The target was the phage gp6-like head-tail connector protein from Pseudomonadota: MTVIDIDVAMQHLRAECEDKSYVTLVLEAAEDNAMQFLNRFFYADTDSMAAAVLDGSAGGAPMLINPSVRAACLLIAGMLYNSREDAVTGTTVSELPQGSRSLLMPYRVGLGV

The starting binder was an antibody Fv: VH: QVQLVQSGAEVKKPGSSVKVSCKASGGIFSLASISWVRQAPGQGLEYLGWIIVLFGKTKYNEKFKGRVTITADKSTSTAYMELSSLRSEDTAVYYCARDSDLDEDYDPLAYWGQGTMVTVSS VL: DVVMTQSPLSLPVTLGQPASISCRSSQSLVSDSGNNFLYWFQQRPGQSPRRLIYKASNRASGVPDRFSGSGSGTDFTLKISRVEAEDVGVYYCMQSFQSLFTFGQGTKLEIK

Co-folded model of the target and the binder:
């Protein structure tokens, strides 16, 4: 299950409906990479975030997704989608698209502050 | 706010090519998907194709069968559409349009350029 | 190719009266998530098209609330509750369900 609406990713990537399962995999990988970079989990809405806090899965710094994080995830997904060989291996933090790091950096936690 | 400013009107001879520019300001150009649409005098809108700027990925309406080339230059925030082997029926206003950016409710062709009249005459 | 068919192609309307424009697609435009990838654009005389309605029923920013969109799947409607002089122009539906978009033929709205 993705935090970002799969239809947004399908439209942004200009993907055909036959690719929906692959775009889902790619978007999940992009969200995971973004969460790793942020050192925090993000959620679609307050209800899903509250549930994660209650069950202990939210970590120390949960957040709601925002336009910058969404844009970063879509940049990462686009890189993975257009490079099909890398989708299953994921993208390391050091390999994130340049624009995505700038969009994520303001919300990053745990950098020895 | 996103703005799209297109190059000026062109008069061309049959058999030649035209390249129309579309300079974008506002938004994040690397996230942009730019579409090209034309409208012959007194006619409806006809979709030509699109580019995803970051990857240079394109798709074209098969009606034009290799006569259309769409490109983008990230350093100048400018998209281009080139139509080759011009015919009189290519006389039209050519529009660029851009999808919404960073919007929770994504929509295509949210912003339109002013149009570029291309006249093909002998 | 998704074919978009608009009806009527010409729509003369008395000021202050409602107007209704139909758009039919050759295949369903609804995703598994329930989103309809159907869009309405307005082109006033001498101007570029502008967005009116996205995802079948959502008004774009700056669009008066006399404009509304409805429908799902293959049949969609744009309604203007009370036509004003500034509404003169051509209205287009468009699909983005497939990666290559297609427009309807356009509906020319005129004041009687």
């Amino acid at each position: 299950m993705t935090v970002i609406d799969i239809d947004v990713a399908m439209q942004h990537l200009r993907a055909e409906c036959e690719d929906k399962s692959y775009v889902t995999l790619v978007l999940e990988a992009a969200e995971d990479n973004a969460m790793q970079f942020l050192n925090r989990f993000f959620y679609a809405d307050t209800d899903s975030m509250a549930a994660a806090v209650l069950d202990g899965s939210a970590g120390g710094a949960p957040m709601l997704i925002n336009p910058s994080v969404r844009a970063a995830c879509l940049l990462i997904a686009g890189m993975l989608y257009n490079s099909r060989e890398d989708a299953v291996t994921g993208t390391t933090v050091s390999e994130l698209p340049q624009g995505s790091r700038s969009l994520l950096m303001p919300y990053r936690v745990g950098l020895g502050v | 706010q996103v703005q799209l400013v297109q190059s000026g009107a062109e008069v061309k001879k049959p058999g030649s090519s035209v390249k129309v520019s579309c300079k974008a300001s506002g938004g994040i150009f690397s996230l942009a998907s730019i579409s090209w649409v034309r409208q012959a005098p007194g006619q409806g809108l006809e979709y030509l194709g699109w580019i995803i700027v970051l990857f240079g990925k394109t798709k074209y309406n098969e009606k034009f069968k290799g006569r259309v080339t769409i490109t983008a230059d990230k350093s100048t925030s400018t998209a281009y559409m080139e139509l080759s082997s011009l015919r009189s029926e290519d006389t039209a206003v050519y529009y660029c349009a851009r999808d919404s950016d960073l919007d929770e409710d994504y929509d295509p062709l949210a912003y339109w350029g002013q149009g570029t009249m291309v006249t093909v005459s002998s | 190719d998704v074919v978009m068919t608009q009806s009527p192609l010409s729509l003369p309307v008395t000021l202050g009266q409602p107007a209704s424009i139909s758009c039919r697609s050759s295949q369903s435009l609804v995703s598994d998530s329930g989103n309809n990838f159907l869009y309405w654009f307005q082109q006033r005389p001498g101007q570029s098209p502008r967005r009116l309605i996205y995802k079948a029923s959502n008004r774009a920013s700056g669009v008066p609330d006399r404009f509304s969109g409805s429908g799902s799947g293959t049949d969609f409607t744009l309604k203007i509750s009370r036509v004003e002089a500034e509404d003169v122009g051509v209205y287009y539906c468009m699909q983005s369900f497939q990666s290559l978009f297609t427009f309807g033929q356009g509906t020319k709205l005129e004041i009687k």

The site centred on a target loop carrying Arg14 and Glu16. Nearby lay a largely polar stretch with Asp5, Asp7, Gln11 and His12, and a helical face running from Pro67 through Leu75 to Asn82. Binder residues carry H: or L: for the heavy or light chain, numbered sequentially along each, and target residues have no prefix. Every verdict on binding, like every structure, came from prediction rather than measurement.

Step 1 paired H:S35Y with L:F37Y and ranked lower than the start. L:Tyr37 kept its packing against Asp7 and Gln11 and added a hydrogen bond to Asp7. However, H:Tyr35 found no lasting partner, and the salt bridge from H:Asp99 to Arg14 disappeared, perhaps because the bulky ring disturbed the arginine's surroundings. The start remained the working design.

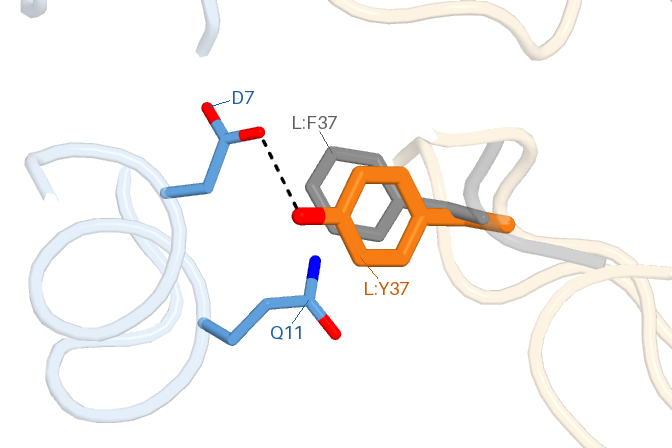
L:F37Y beside Asp7 and Gln11, with the old side chain gray, the new one orange and target residues blue. Dashes in these pictures mark polar contacts in a single prediction; some don't hold up in repeat predictions, and the text doesn't count them.

Step 2, H:F55M with L:S99R, weakened the modelled interaction. The methionine reached Gly78 and Asn82 but missed Met79, which the ring had covered. L:Arg99 formed a salt bridge to Glu16 while H:Lys59 lost its own, so the new charge seemed merely to replace an existing partner.

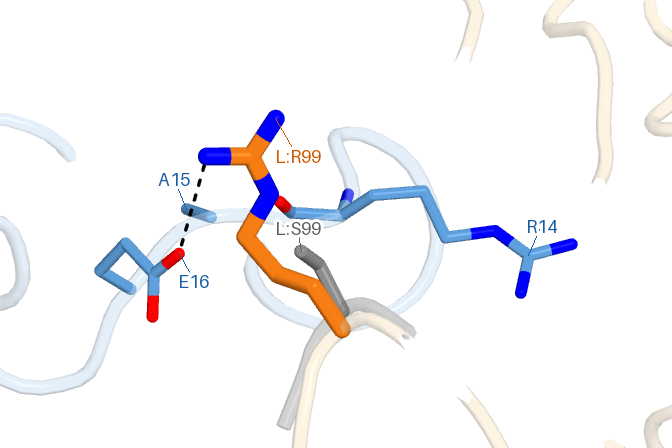
L:S99R with Arg14, Ala15 and Glu16.

Step 3 combined H:K57V and H:K59N and was predicted to be damaging. H:Lys57 had only grazed Leu13, Tyr81 and Asn82, whereas H:Lys59 had paired with Glu16. Removing that charge was a plausible cost, but the variant could not be placed reliably enough to read its contacts.

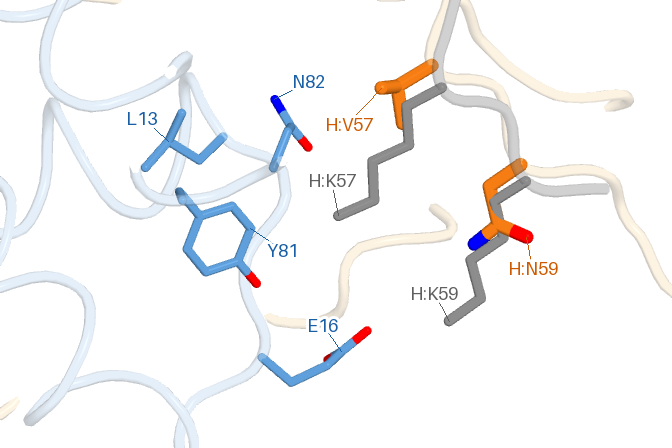
H:K57V and H:K59N with Leu13, Glu16, Tyr81 and Asn82.

Step 4 introduced H:K57R and L:S33N, ranked higher and became the working design. Both positions had made only marginal contact. Now H:Arg57 hydrogen-bonded to the Leu13 backbone and to Asn82, a span suited to its branched guanidinium group, while L:Asn33 bonded to Asp5 and rested against Asp7. Either mutation could have supplied the gain.

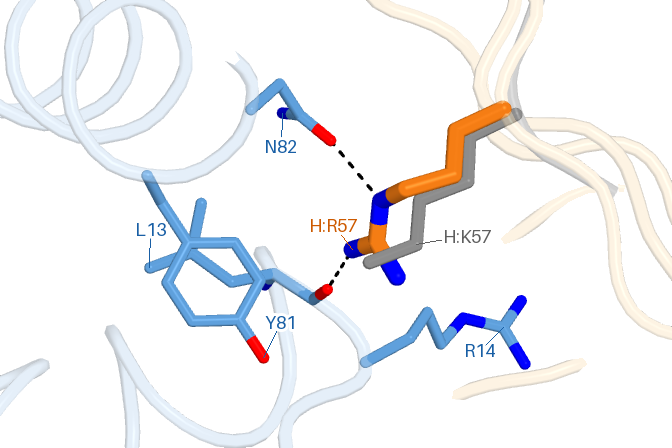
H:K57R with Leu13, Arg14, Tyr81 and Asn82.

In step 5, H:S33D and H:I52M left the ranking essentially unchanged and were not kept. H:Asp33 turned a faint contact with Arg14 into a salt bridge, but H:Met52 gave up the isoleucine's packing on that same arginine. The two effects may have cancelled.

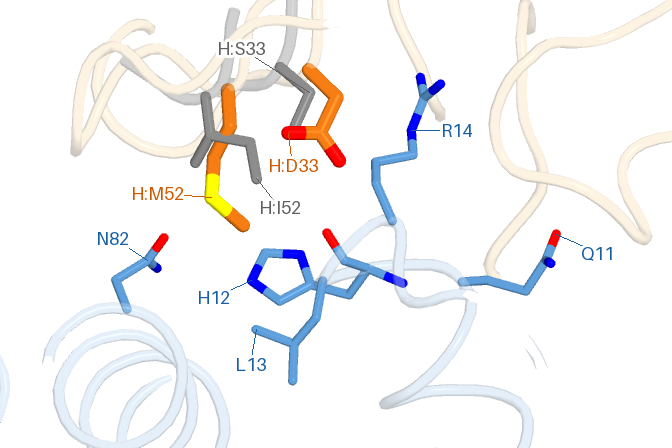
H:I52M and H:S33D with Gln11, His12, Leu13, Arg14 and Asn82.

Step 6, H:L54M with L:Q98R, was predicted to stabilize the complex, and both were carried forward. The flexible methionine settled against Leu75, which the leucine had scarcely reached. L:Arg98 replaced a glancing contact with Glu16 by salt bridges to both Glu16 and Glu18, a natural match for this acidic patch.

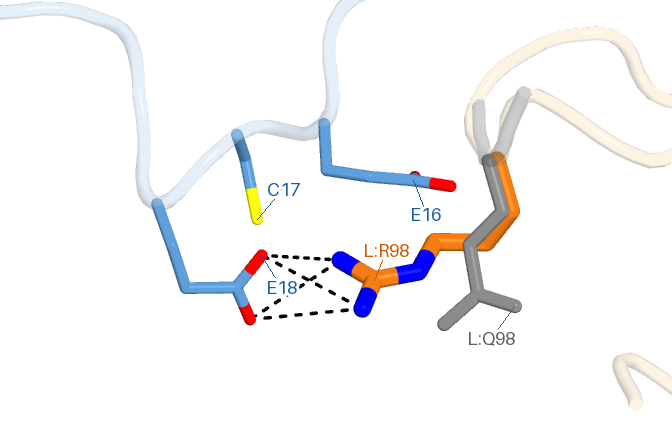
L:Q98R with Glu16, Cys17 and Glu18.

With H:I28T and H:S33N in step 7, the modelled interaction grew stronger, and the pair joined the working design. Neither H:Ile28 nor its replacement engaged the target consistently. H:Asn33 hydrogen-bonded to the His12 backbone and lay against Arg14, which the shorter serine had only brushed. That made it the likelier contributor, although it was not tested alone.

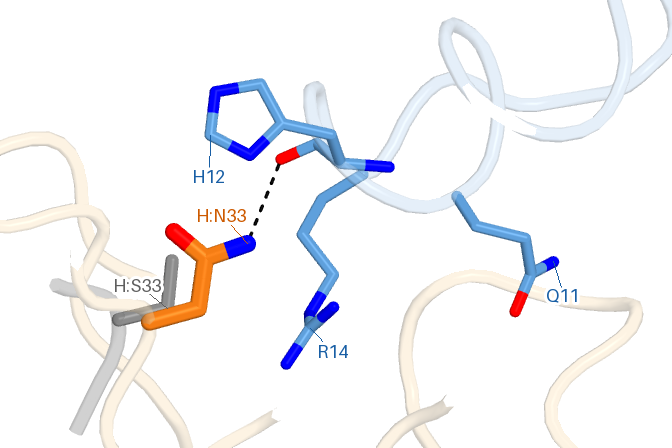
H:S33N with Gln11, His12 and Arg14.

Step 8 tried H:Y106Q with L:R98N and ranked far lower. The tyrosine had lain across Val8, Gln11 and His12, whereas the glutamine made only fleeting contacts. L:Asn98 lost both glutamate salt bridges. Elsewhere, H:Leu102 left His12 and Leu74, and L:Asp32 parted from Lys20, suggesting a wider loosening.

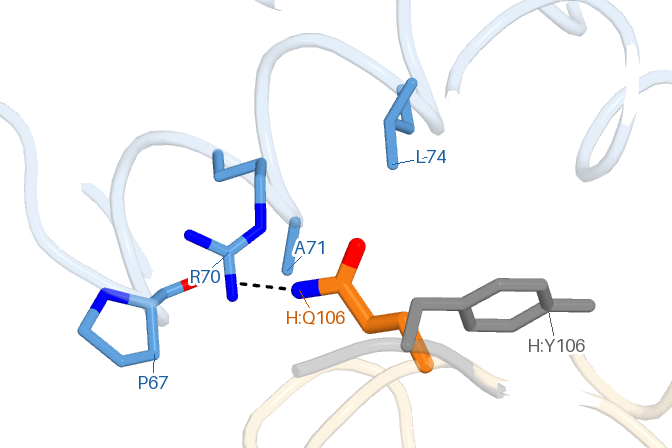
H:Y106Q with Pro67, Arg70, Ala71 and Leu74, the old binder superimposed on the new pose.

Step 9 brought together L:D32R, L:F97Y and L:F101Y, which were predicted to destabilize the complex. The tyrosines preserved the packing on Cys17 and Arg14 respectively, and L:Tyr101 added a hydrogen bond to Arg14. The charge reversal, however, removed the salt bridge to Lys20 and put one positive group near another, which may have outweighed the new bonds.

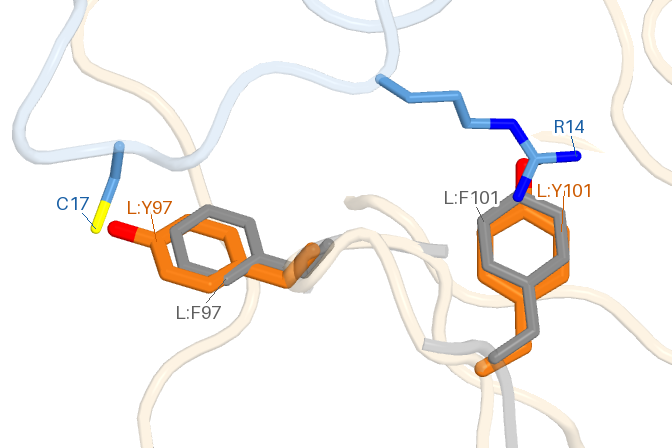
L:F97Y and L:F101Y with Arg14 and Cys17.

In step 10, H:R57L and L:S99K made the modelled interaction much weaker. Leucine could not reproduce the arginine's hydrogen bonds to Leu13 and Asn82, and nearby H:Phe55 slipped off Met79 and Asn82. L:Lys99 retained the backbone bond to Glu16 but lacked the one from the serine hydroxyl. As in step 2, H:Lys59 also lost Glu16.

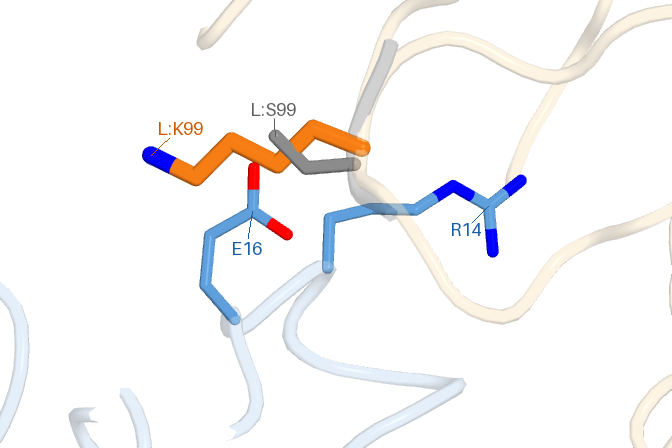
L:S99K with Arg14 and Glu16.

Step 11, comprising H:L31N, H:S35T and H:Y106F, was predicted to be severely damaging. H:Asn31 largely withdrew from Leu75, while H:Thr35 stayed as marginal to Arg14 as the serine had been. H:Phe106 abandoned Val8, Gln11 and His12 for Arg70, Ala71 and Leu74. The tyrosine hydroxyl may have helped to position that ring, though the triple mutation obscured the cause.

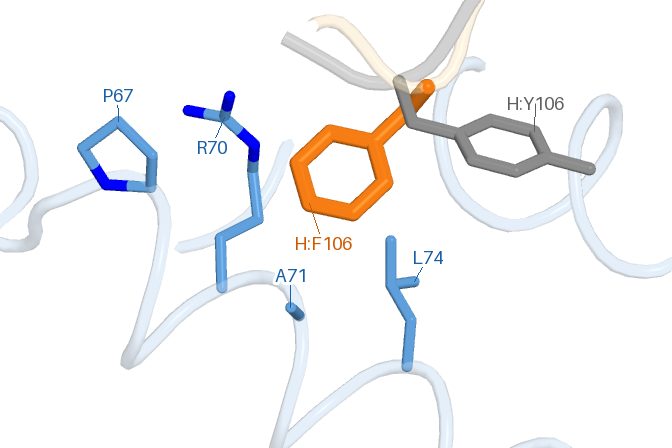
H:Y106F with Pro67, Arg70, Ala71 and Leu74, the old binder superimposed on the new pose.

Step 12 coupled the reversion H:R57K to L:S31D and ranked lower. Lysine still bonded to Asn82 but no longer held the Leu13 backbone or Tyr81. L:Asp31 gained a salt bridge to Lys20, yet exchanged the serine's hydrogen bond to Asp7 for a probably repulsive meeting of two carboxylates.

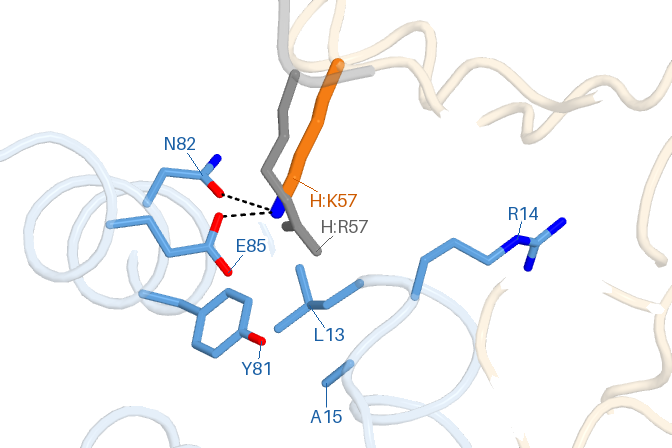
H:R57K with Leu13, Arg14, Ala15, Tyr81, Asn82 and Glu85.

Step 13 repeated H:R57K, now with L:A60D and L:R98H, and the modelled interaction weakened. This time the lysine made neither of the arginine's hydrogen bonds. L:His98, shorter and mostly uncharged, lost the bridges to Glu16 and Glu18. L:Asp60, like the alanine, had no persistent target contact, so suspicion fell on the two missing arginines.

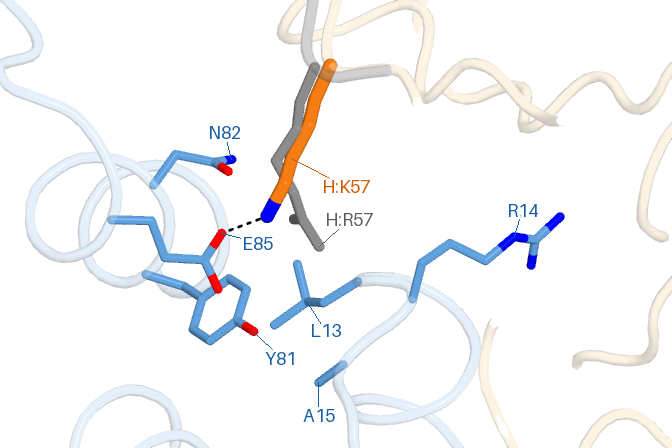
H:R57K beside Leu13, Arg14, Ala15, Tyr81, Asn82 and Glu85.

H:L31F, H:Y106F and L:S31K, in step 14, were predicted to destabilize the complex. H:Phe31 still covered Leu75, but H:Phe106 kept only His12 of the tyrosine's partners and shifted toward Leu74. L:Lys31 lay against Asp7 without replacing the serine's hydrogen bond, so an opposite charge did not guarantee a salt bridge. The working design was still that of step 7.

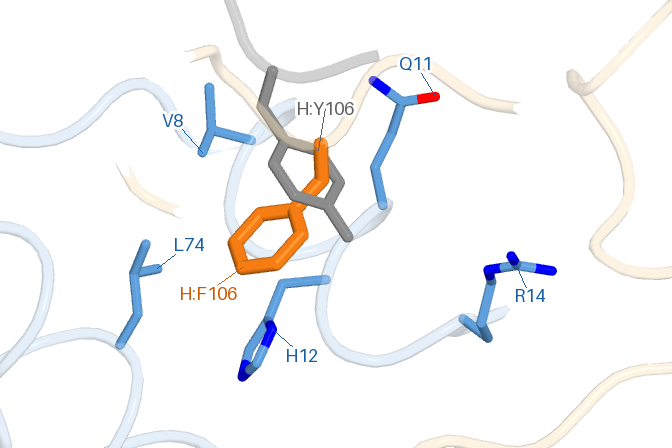
H:Y106F with Val8, Gln11, His12, Arg14 and Leu74.

Step 15 combined H:L31T, H:S100T and H:D103L, which were predicted to be advantageous and were all kept. H:Thr31 maintained contact with Leu75, and H:Thr100, like the serine, had no regular target partner. H:Leu103 offered a nonpolar surface to Pro67, which the aspartate had hardly met. Around it, H:Leu102 gained Leu75, while Arg70 acquired a backbone hydrogen bond from H:Glu104 and a salt bridge from H:Asp105. The benefit may have come from reseating CDR-H3 along the helix.

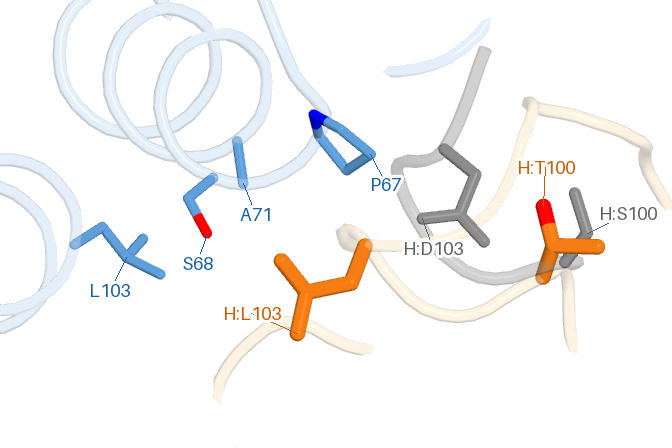
H:D103L and H:S100T with the target's Pro67, Ser68, Ala71 and Leu103, the old binder superimposed on the new pose.

Step 16, H:Y106R with L:N33F, ranked far lower. H:Arg106 bonded to Gln11 and His12 but lost the tyrosine's hydrogen bond to Arg14, where another positive charge was probably unwelcome. L:Phe33 traded its predecessor's contacts with Asp5 and Asp7 for packing on Ile6. H:Thr31 also left Leu75, and both H:Asn33 and H:Leu102 lost their hold on His12.

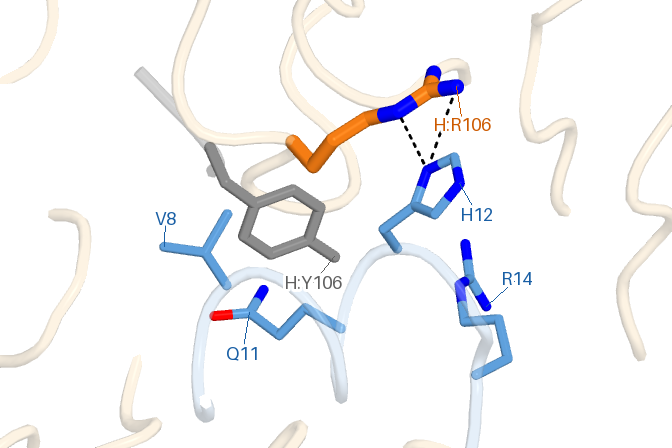
H:Y106R with Val8, Gln11, His12 and Arg14.

In step 17, H:L103T and L:F97Y were predicted to be tolerated, ranking about level, and were not adopted. H:Thr103 exchanged packing on Pro67 for a backbone hydrogen bond to Arg70, while H:Asp105 lost its bridge to that arginine. L:Tyr97 sat more loosely on Cys17 than the phenylalanine had. The leucine's contact with Pro67 therefore appeared replaceable.

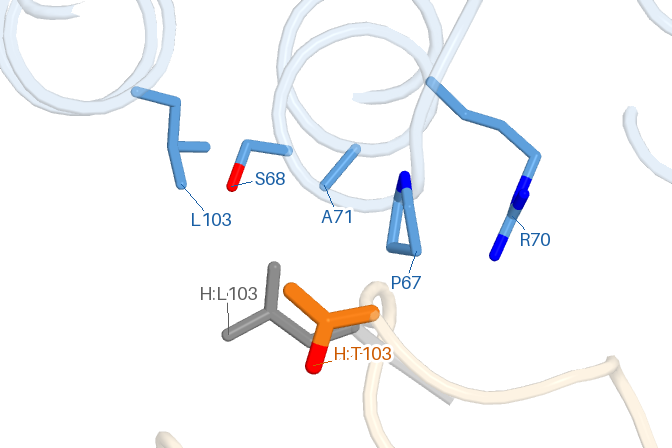
H:L103T with the target's Pro67, Ser68, Arg70, Ala71 and Leu103.

The best design was the one from step 15: VH: QVQLVQSGAEVKKPGSSVKVSCKASGGTFSTANISWVRQAPGQGLEYLGWIIVMFGRTKYNEKFKGRVTITADKSTSTAYMELSSLRSEDTAVYYCARDTDLLEDYDPLAYWGQGTMVTVSS VL: DVVMTQSPLSLPVTLGQPASISCRSSQSLVSDNGNNFLYWFQQRPGQSPRRLIYKASNRASGVPDRFSGSGSGTDFTLKISRVEAEDVGVYYCMQSFRSLFTFGQGTKLEIK

It carried H:I28T, H:L31T, H:S33N, H:L54M, H:K57R, H:S100T, H:D103L, L:S33N and L:Q98R. It ranked far higher than the start, and its interface was predicted with confidence.

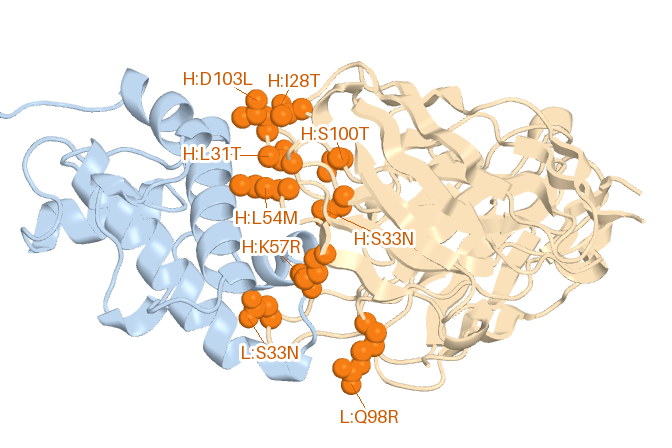
The whole final complex, with the target pale blue, the binder pale orange and side chains that differ from the start as orange spheres.

Because mutations always came in groups, the preferences at single positions remained inferences. The predictions favored enclosing Arg14 with the nonpolar H:Trp50, H:Ile52 and L:Phe101, balancing its charge with H:Asp99 and keeping H:Ser35 small. They favored tyrosine at H:106 beside Gln11, and hydrogen-bonding side chains that reached the target backbone, namely H:Asn33 and H:Arg57. The acidic patches called for different partners: positive H:Lys59 and L:Arg98 with neutral L:Ser99 around Glu16 and Glu18, but small, uncharged L:Ser31, L:Asn33 and L:Asn35 around Asp5 and Asp7. Along the helical face, the favored packing came from H:Thr31, H:Met54, H:Phe55 and H:Leu102, with either leucine or threonine acceptable at H:103.

The changes to avoid, on these predictions, were bulk at H:35, a competing positive charge at L:99, either charge at L:31, an aromatic ring at L:33, reversal of L:Asp32 opposite Lys20, and replacement of H:Arg57, L:Arg98 or H:Tyr106.